Mutating a nanobody against a bacterial nucleotidyl transferase domain protein

The target is a bacterial polymerase nucleotidyl transferase domain-containing protein.

Target sequence: MKGYFTMPLNQLMKILKSLEYEVHRKYKAELKGIFGSHAREEASGSSDIDLLVESDNGATLLDLSELGNFLEEKLERKVDLVCQSTLLEEIRPYIYNDLVLL

Starting nanobody, numbered sequentially along its chain: QLQLVESGGGLVQAGGSMRLSCAASGSVSGYQMGWHRQAPGKQRELVAAILDGSTFYDDSVKGRFTISRDNTKNTVYLQMNSLKVEDTAVYYCARREDYYSPFTYWGQGTQVTVSS

Every structure and binding outcome here comes from computation, and none from measurement.

The binder's Phe56, in CDR2, rests against the target's Leu52, Gln84, Tyr96, Leu99 and Leu101. Which binds more strongly, the F56I mutant or the starting design, our first reference? The reference is predicted to, so Phe56 stays. Isoleucine keeps the other partners but misses target Leu52, and binder Asp59 loses its hydrogen bond to target Gln84. The broad ring probably covers this largely hydrophobic patch better.

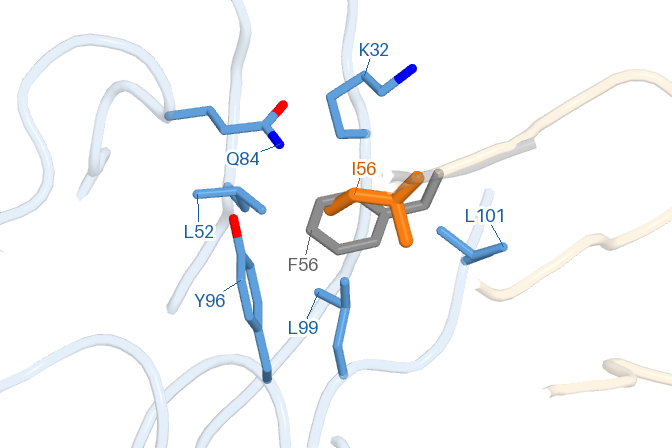
F56I beside target Leu52, Gln84, Tyr96 and Leu101, with the old side chain gray, the new one orange and target residues blue. These views use one predicted model apiece and draw its polar contacts as dashes; a bond that most other predictions lack is treated as absent in the text.

In CDR3, binder Arg96 hydrogen-bonds to the backbone of target Ala39 and leans on target Val100. Does the R96K mutant bind more tightly than the reference? Yes, the prediction is tighter binding, and it becomes the reference. Lys96 bonds to the backbone of target Leu99 instead, while binder Tyr100 gains contact with target Leu9 and Glu41. Both side chains are positive, so the benefit likely lies in how the shorter lysine places its charge.

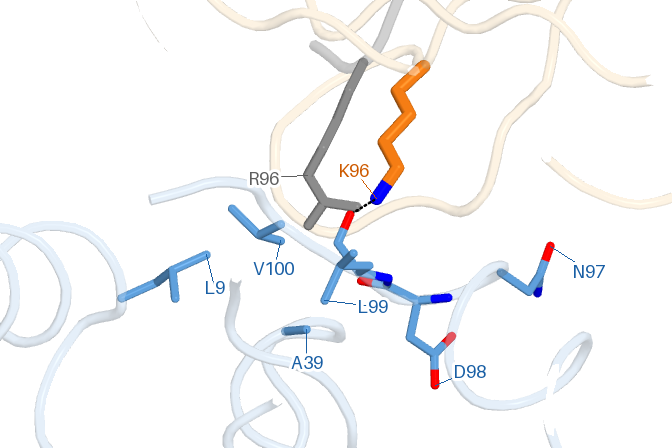
R96K with target Ala39, Asp98, Leu99 and Val100.

Binder Ser54, in CDR2, touches target Leu101 and hydrogen-bonds to the backbone of target Leu102. What happens to affinity when S54T is introduced? Predicted affinity falls, and serine stays. Threonine keeps the bond and adds packing against target Leu102, but binder Ala49 and Tyr99 lose touch with target Leu101 and Leu9, respectively. The extra methyl may nudge the binder out of position.

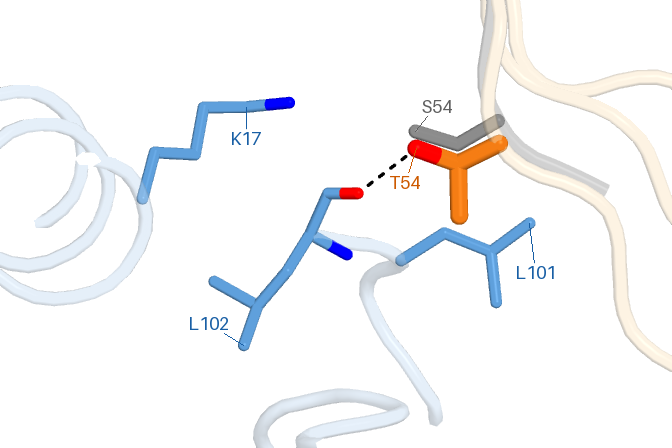
S54T with target Lys17, Leu101 and Leu102.

The binder's Phe56 covers the hydrophobic patch, its Lys96 bonds to target Leu99, and its Pro102, in CDR3, grazes target Asn97. Suppose F56R, K96L and P102T are introduced together: what happens to binding? It is expected to weaken greatly, and the reference stands. The mutant cannot be placed reliably on the target. Putting charge on a greasy patch and removing lysine's hydrogen bond are both plausible causes.

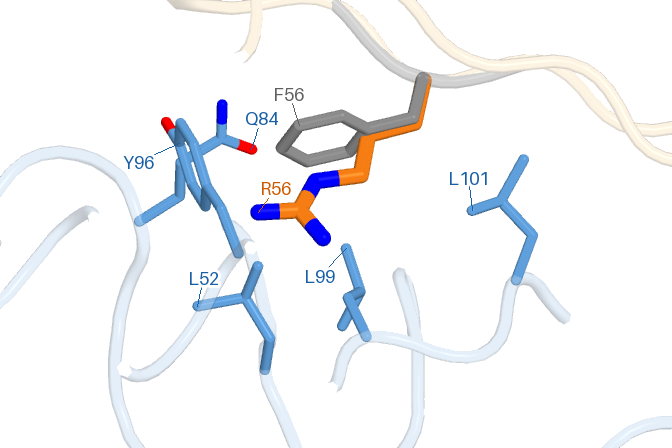
F56R laid onto the reference pose, with target Leu52, Tyr96, Leu99 and Leu101.

Binder Leu51, in CDR2, lies against target Leu101. Would dropping L51R mean missing a better binder? No, predicted binding is about the same, and leucine stays. Arginine still packs against target Leu101 and adds a hydrogen bond to its backbone, while binder Ala49 loses contact with that residue. The gain and loss may cancel.

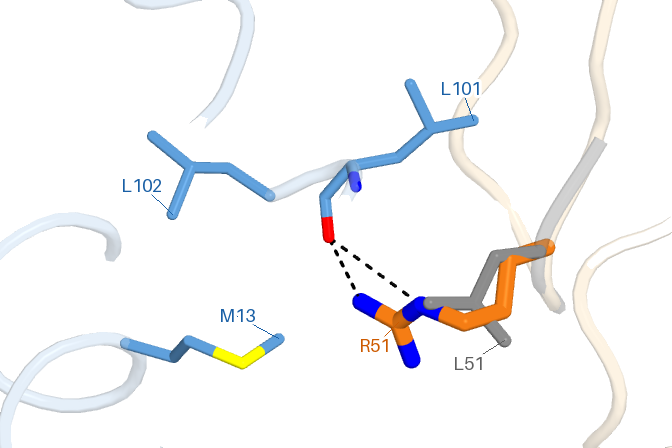
L51R with target Met13, Leu101 and Leu102.

Binder Phe103, in CDR3, has no lasting contact with the target. Is the F103Y mutant an improvement? Yes, it is a predicted improvement and becomes the reference, carrying R96K along. Tyr103 only brushes target Tyr96. Its added hydroxyl may suit a partly exposed position, but the contacts do not explain the gain.

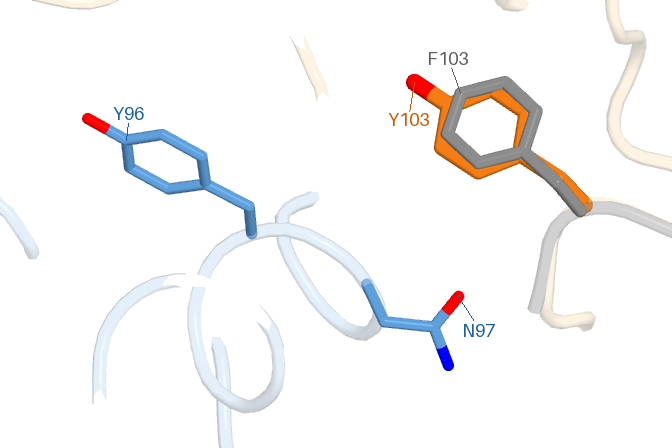
F103Y with target Tyr96 and Asn97.

The binder's Gly53 in CDR2 and Asp98 in CDR3 have no consistent target partners, and its Pro102 skims target Asn97. Which binds more strongly, the reference or a mutant with G53D, D98Y and P102T? The reference, by prediction, and it is kept. Asp53 finds no partner, Tyr98 reaches target Leu9, Met13 and Val100, and Thr102 bonds to the target's Ala39 backbone and touches its Arg40. However, binder Asp58 loses a hydrogen bond to target Tyr96. New CDR3 contacts may come at the expense of the fit elsewhere.

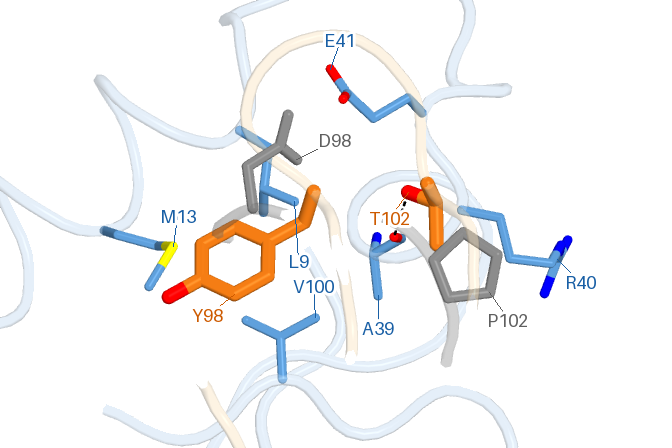
P102T and D98Y, with the old binder laid onto the new pose, near target Leu9, Met13, Ala39 and Arg40.

Binder Leu51 still rests on target Leu101. With Tyr103 now present, does the L51R mutant bind more tightly than the reference? No, it is computed to bind just as tightly and is set aside. Arginine again bonds to the target's Leu101 backbone, and binder Lys96 gains a bond to the target's Asn97 backbone. Extra hydrogen bonds need not help, perhaps because polar groups give up water to form them.

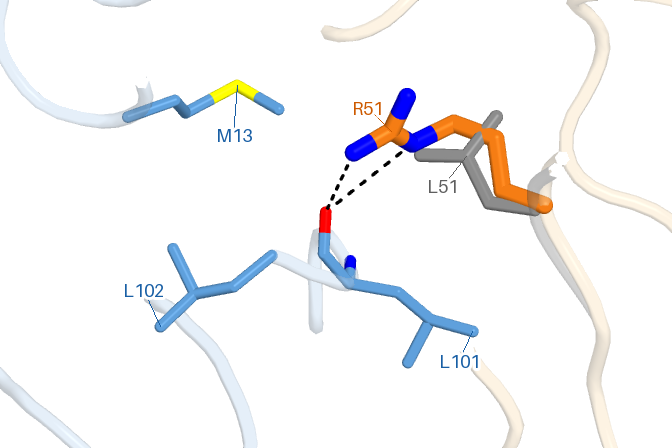
L51R beside target Met13, Leu101 and Leu102.

Binder Ile50, in CDR2, makes only glancing contact with target Leu101. What does I50F do to affinity? Predicted affinity falls sharply, so isoleucine stays. No trustworthy bound arrangement emerges, leaving no contacts to inspect. The bulkier ring might distort the loop that presents binder Ser54 and Phe56.

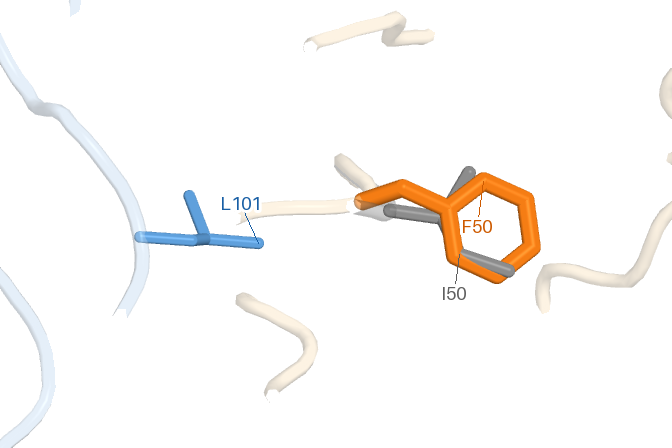
I50F laid onto the reference pose, with target Leu101.

Binder Ser54 touches target Leu101 and bonds to target Leu102. In the binder's CDR3, Glu97 has no regular partner and Tyr100 meets target Leu9 and Glu41. Suppose S54N, E97S and Y100S are introduced: what becomes of binding? Little change is predicted, and the reference remains. Asn54 preserves the backbone bond, Ser97 stays unengaged, and Ser100 touches target Arg40 and hydrogen-bonds to target Glu41. A small polar residue seems acceptable beside this charged pair.

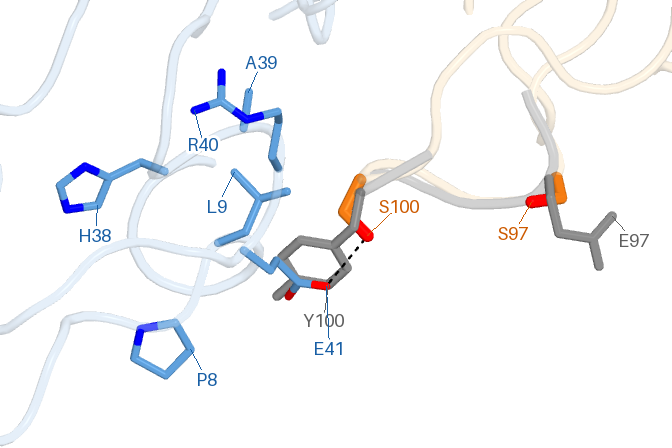
Y100S and E97S with target Leu9, Ala39, Arg40 and Glu41.

Binder Leu51 contacts target Leu101, binder Tyr57 in CDR2 bonds through its backbone to target Gln84, and binder Tyr99 in CDR3 lies against target Leu9 and Met13. Is the mutant with L51I, Y57W and Y99N an improvement? No, it is a large predicted step backward and is discarded. Ile51 and Trp57 retain the old contacts, whereas Asn99 merely grazes target Leu9, Ala39 and Val100. Lost aromatic packing may contribute, but so may the altered shapes in CDR2.

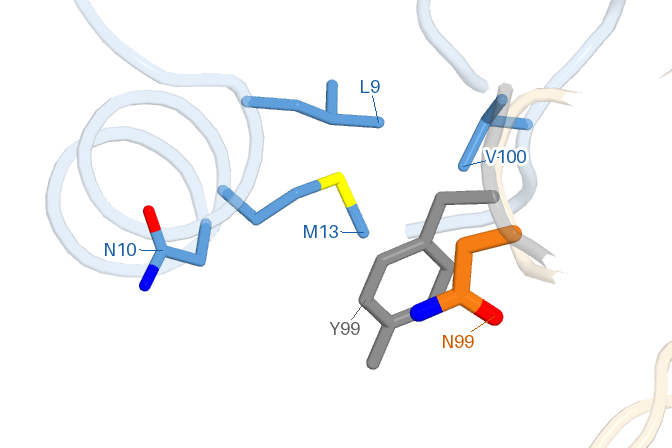
Y99N with target Leu9, Asn10, Met13 and Val100.

In CDR1, binder Gln32 hydrogen-bonds to the backbone of target Leu99 and Leu101. Which binds more strongly, the Q32Y mutant or the reference? The prediction favors the reference by a wide margin, so glutamine stays. The mutant finds no convincing position on the target. Glutamine's amide offers a separate donor and acceptor, an arrangement that the large, rigid tyrosine probably cannot reproduce.

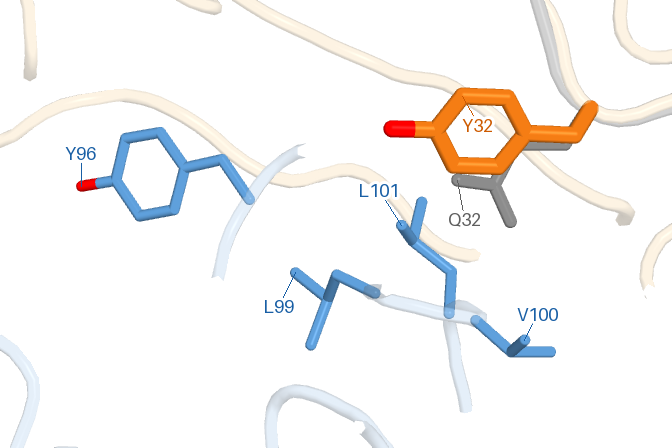
Q32Y laid onto the reference pose, with target Tyr96, Leu99, Val100 and Leu101.

The binder's Leu51 meets target Leu101, its Tyr99 meets target Leu9 and Met13, and its Tyr100 meets target Leu9 and Glu41. Does a mutant with L51R, Y99N and Y100S bind more tightly? Yes, it is predicted to, and it becomes the reference. Arg51 bonds to the backbone of both target Leu101 and Leu102. Asn99 hydrogen-bonds to target Asn10 and packs against target Met13 and Val100, while Ser100 sits against target Arg40 and Glu41. Each mutation has appeared before in a mutant that brought no gain, so they may depend on one another, perhaps because two smaller residues let CDR3 settle differently.

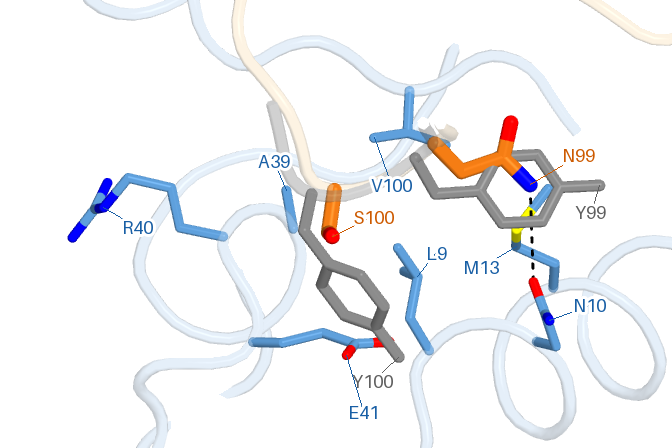
Y99N and Y100S with target Asn10, Met13, Arg40, Glu41 and Val100.

Binder Gln32 holds the target backbone at Leu99 and Leu101, binder Lys96 holds it at Asp98 and Leu99, and binder Phe56 covers the hydrophobic patch. What happens to affinity with Q32Y, F56R and K96D? Computed affinity drops steeply, and the reference is unchanged. No dependable complex is modelled. Q32Y, already damaging alone, could be enough, and aspartate is also unable to donate lysine's hydrogen bonds.

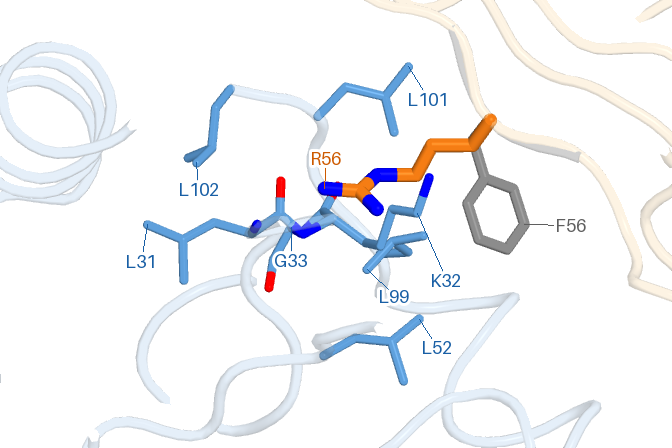
F56R laid onto the reference pose, with target Lys32, Leu52, Leu99 and Leu101.

Binder Thr55, in CDR2, brushes target Leu101, binder Lys96 bonds to the target backbone, and binder Asn99 bonds to target Asn10. Suppose T55S, K96W and N99I are introduced: how does binding respond? It is expected to weaken greatly, and none is kept. Ser55 and Trp96 make only faint contacts, and Ile99 packs against target Leu9, Asn10 and Met13 without a hydrogen bond. Binder Ser100 also leaves target Arg40 and Glu41. Hydrophobic bulk seems a poor substitute for these polar links, though no single mutation can be blamed.

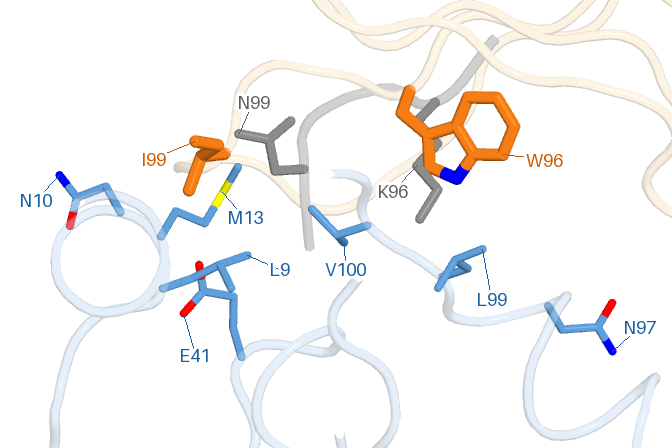
N99I and K96W with target Leu9, Asn10, Met13 and Leu99.

Binder Lys96 bonds to target Asp98 and Leu99, binder Asn99 bonds to target Asn10, and binder Pro102 now lacks a stable partner. Would dropping the mutant with K96R, N99Y and P102S mean missing a better binder? No, predicted binding declines severely, so it goes. Arg96 returns to the target's Ala39 backbone, Tyr99 and Ser102 scarcely reach the target, and binder Phe56 loses target Leu52. This fits the earlier preference for lysine, although the other mutations may share the cost.

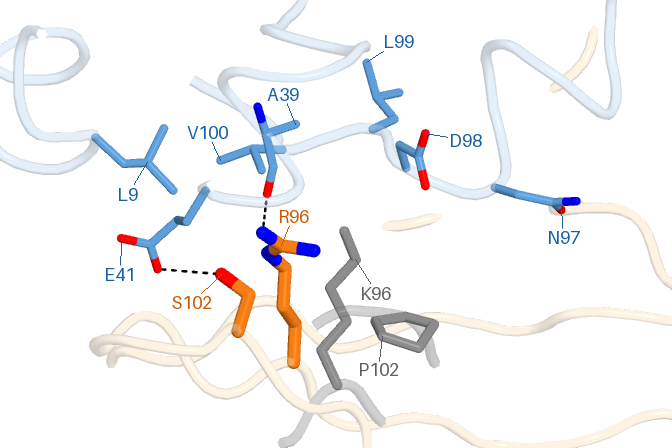
K96R and P102S with target Ala39, Glu41, Asp98, Leu99 and Val100.

Besides bonding to target Asn10, binder Asn99 rests against target Met13 and Val100. Is the N99G mutant an improvement? No, it is a predicted step backward, and asparagine stays. Glycine only skims target Leu9, Ala39 and Val100. The binder's Lys96 and Ser100 gain hydrogen bonds, but these apparently cannot make up for the missing side chain.

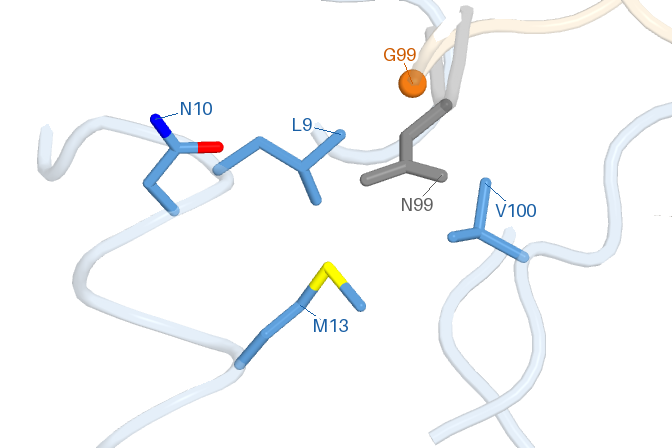
N99G with target Leu9, Asn10, Met13 and Val100.

Binder Ala49, in CDR2, lightly touches target Leu101, binder Tyr57 bonds to target Gln84, and binder Lys96 bonds to target Asp98 and Leu99. Which binds more strongly, the reference or a mutant with A49I, Y57L and K96D? The reference is predicted to be far stronger and is retained. The mutant has no reliable placement. Aspartate may be repelled by the backbone oxygens that lysine engages, and isoleucine may crowd target Leu101, but these effects cannot be separated.

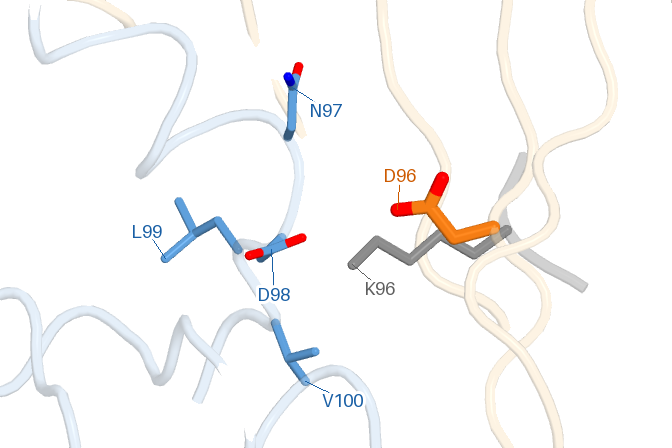
K96D laid out with target Asn97, Asp98, Leu99 and Val100.

The best design overall carries L51R, R96K, Y99N, Y100S and F103Y. It is predicted to bind far better than the start, with a confidently modelled interface.

Final sequence: QLQLVESGGGLVQAGGSMRLSCAASGSVSGYQMGWHRQAPGKQRELVAAIRDGSTFYDDSVKGRFTISRDNTKNTVYLQMNSLKVEDTAVYYCARKEDNSSPYTYWGQGTQVTVSS

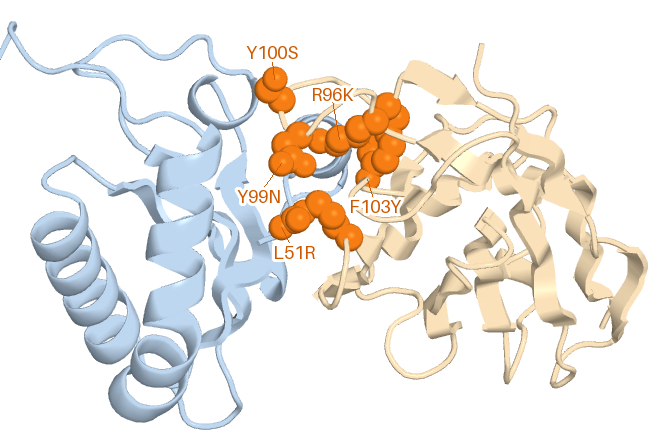
The whole final complex, with the target pale blue, the binder pale orange and side chains that differ from the start as orange spheres.

The predictions favor a binder that hydrogen-bonds to the target's backbone from Asp98 to Leu102 and covers the neighboring hydrophobic patch. On the binder, the backbone bonds come from an amide at 32, lysine rather than arginine at 96, serine rather than threonine at 54, and Arg51, which brings no gain alone. Aromatic Phe56 covers the patch. Nearby, binder Leu46 and Asp58 contact target Tyr96, and binder Lys42 and Asp58 form salt bridges with target Glu89 and Arg92, respectively, though no mutant tests them.

In the binder's CDR3, the predictions favor Tyr103, and Asn99 when it comes with Ser100 and Arg51. They disfavor large rings at 32 and 50, isoleucine at 56 and glycine at 99. Arginine at 56 and acidic or hydrophobic residues at 96 also look best avoided, although that evidence comes only from combined mutations.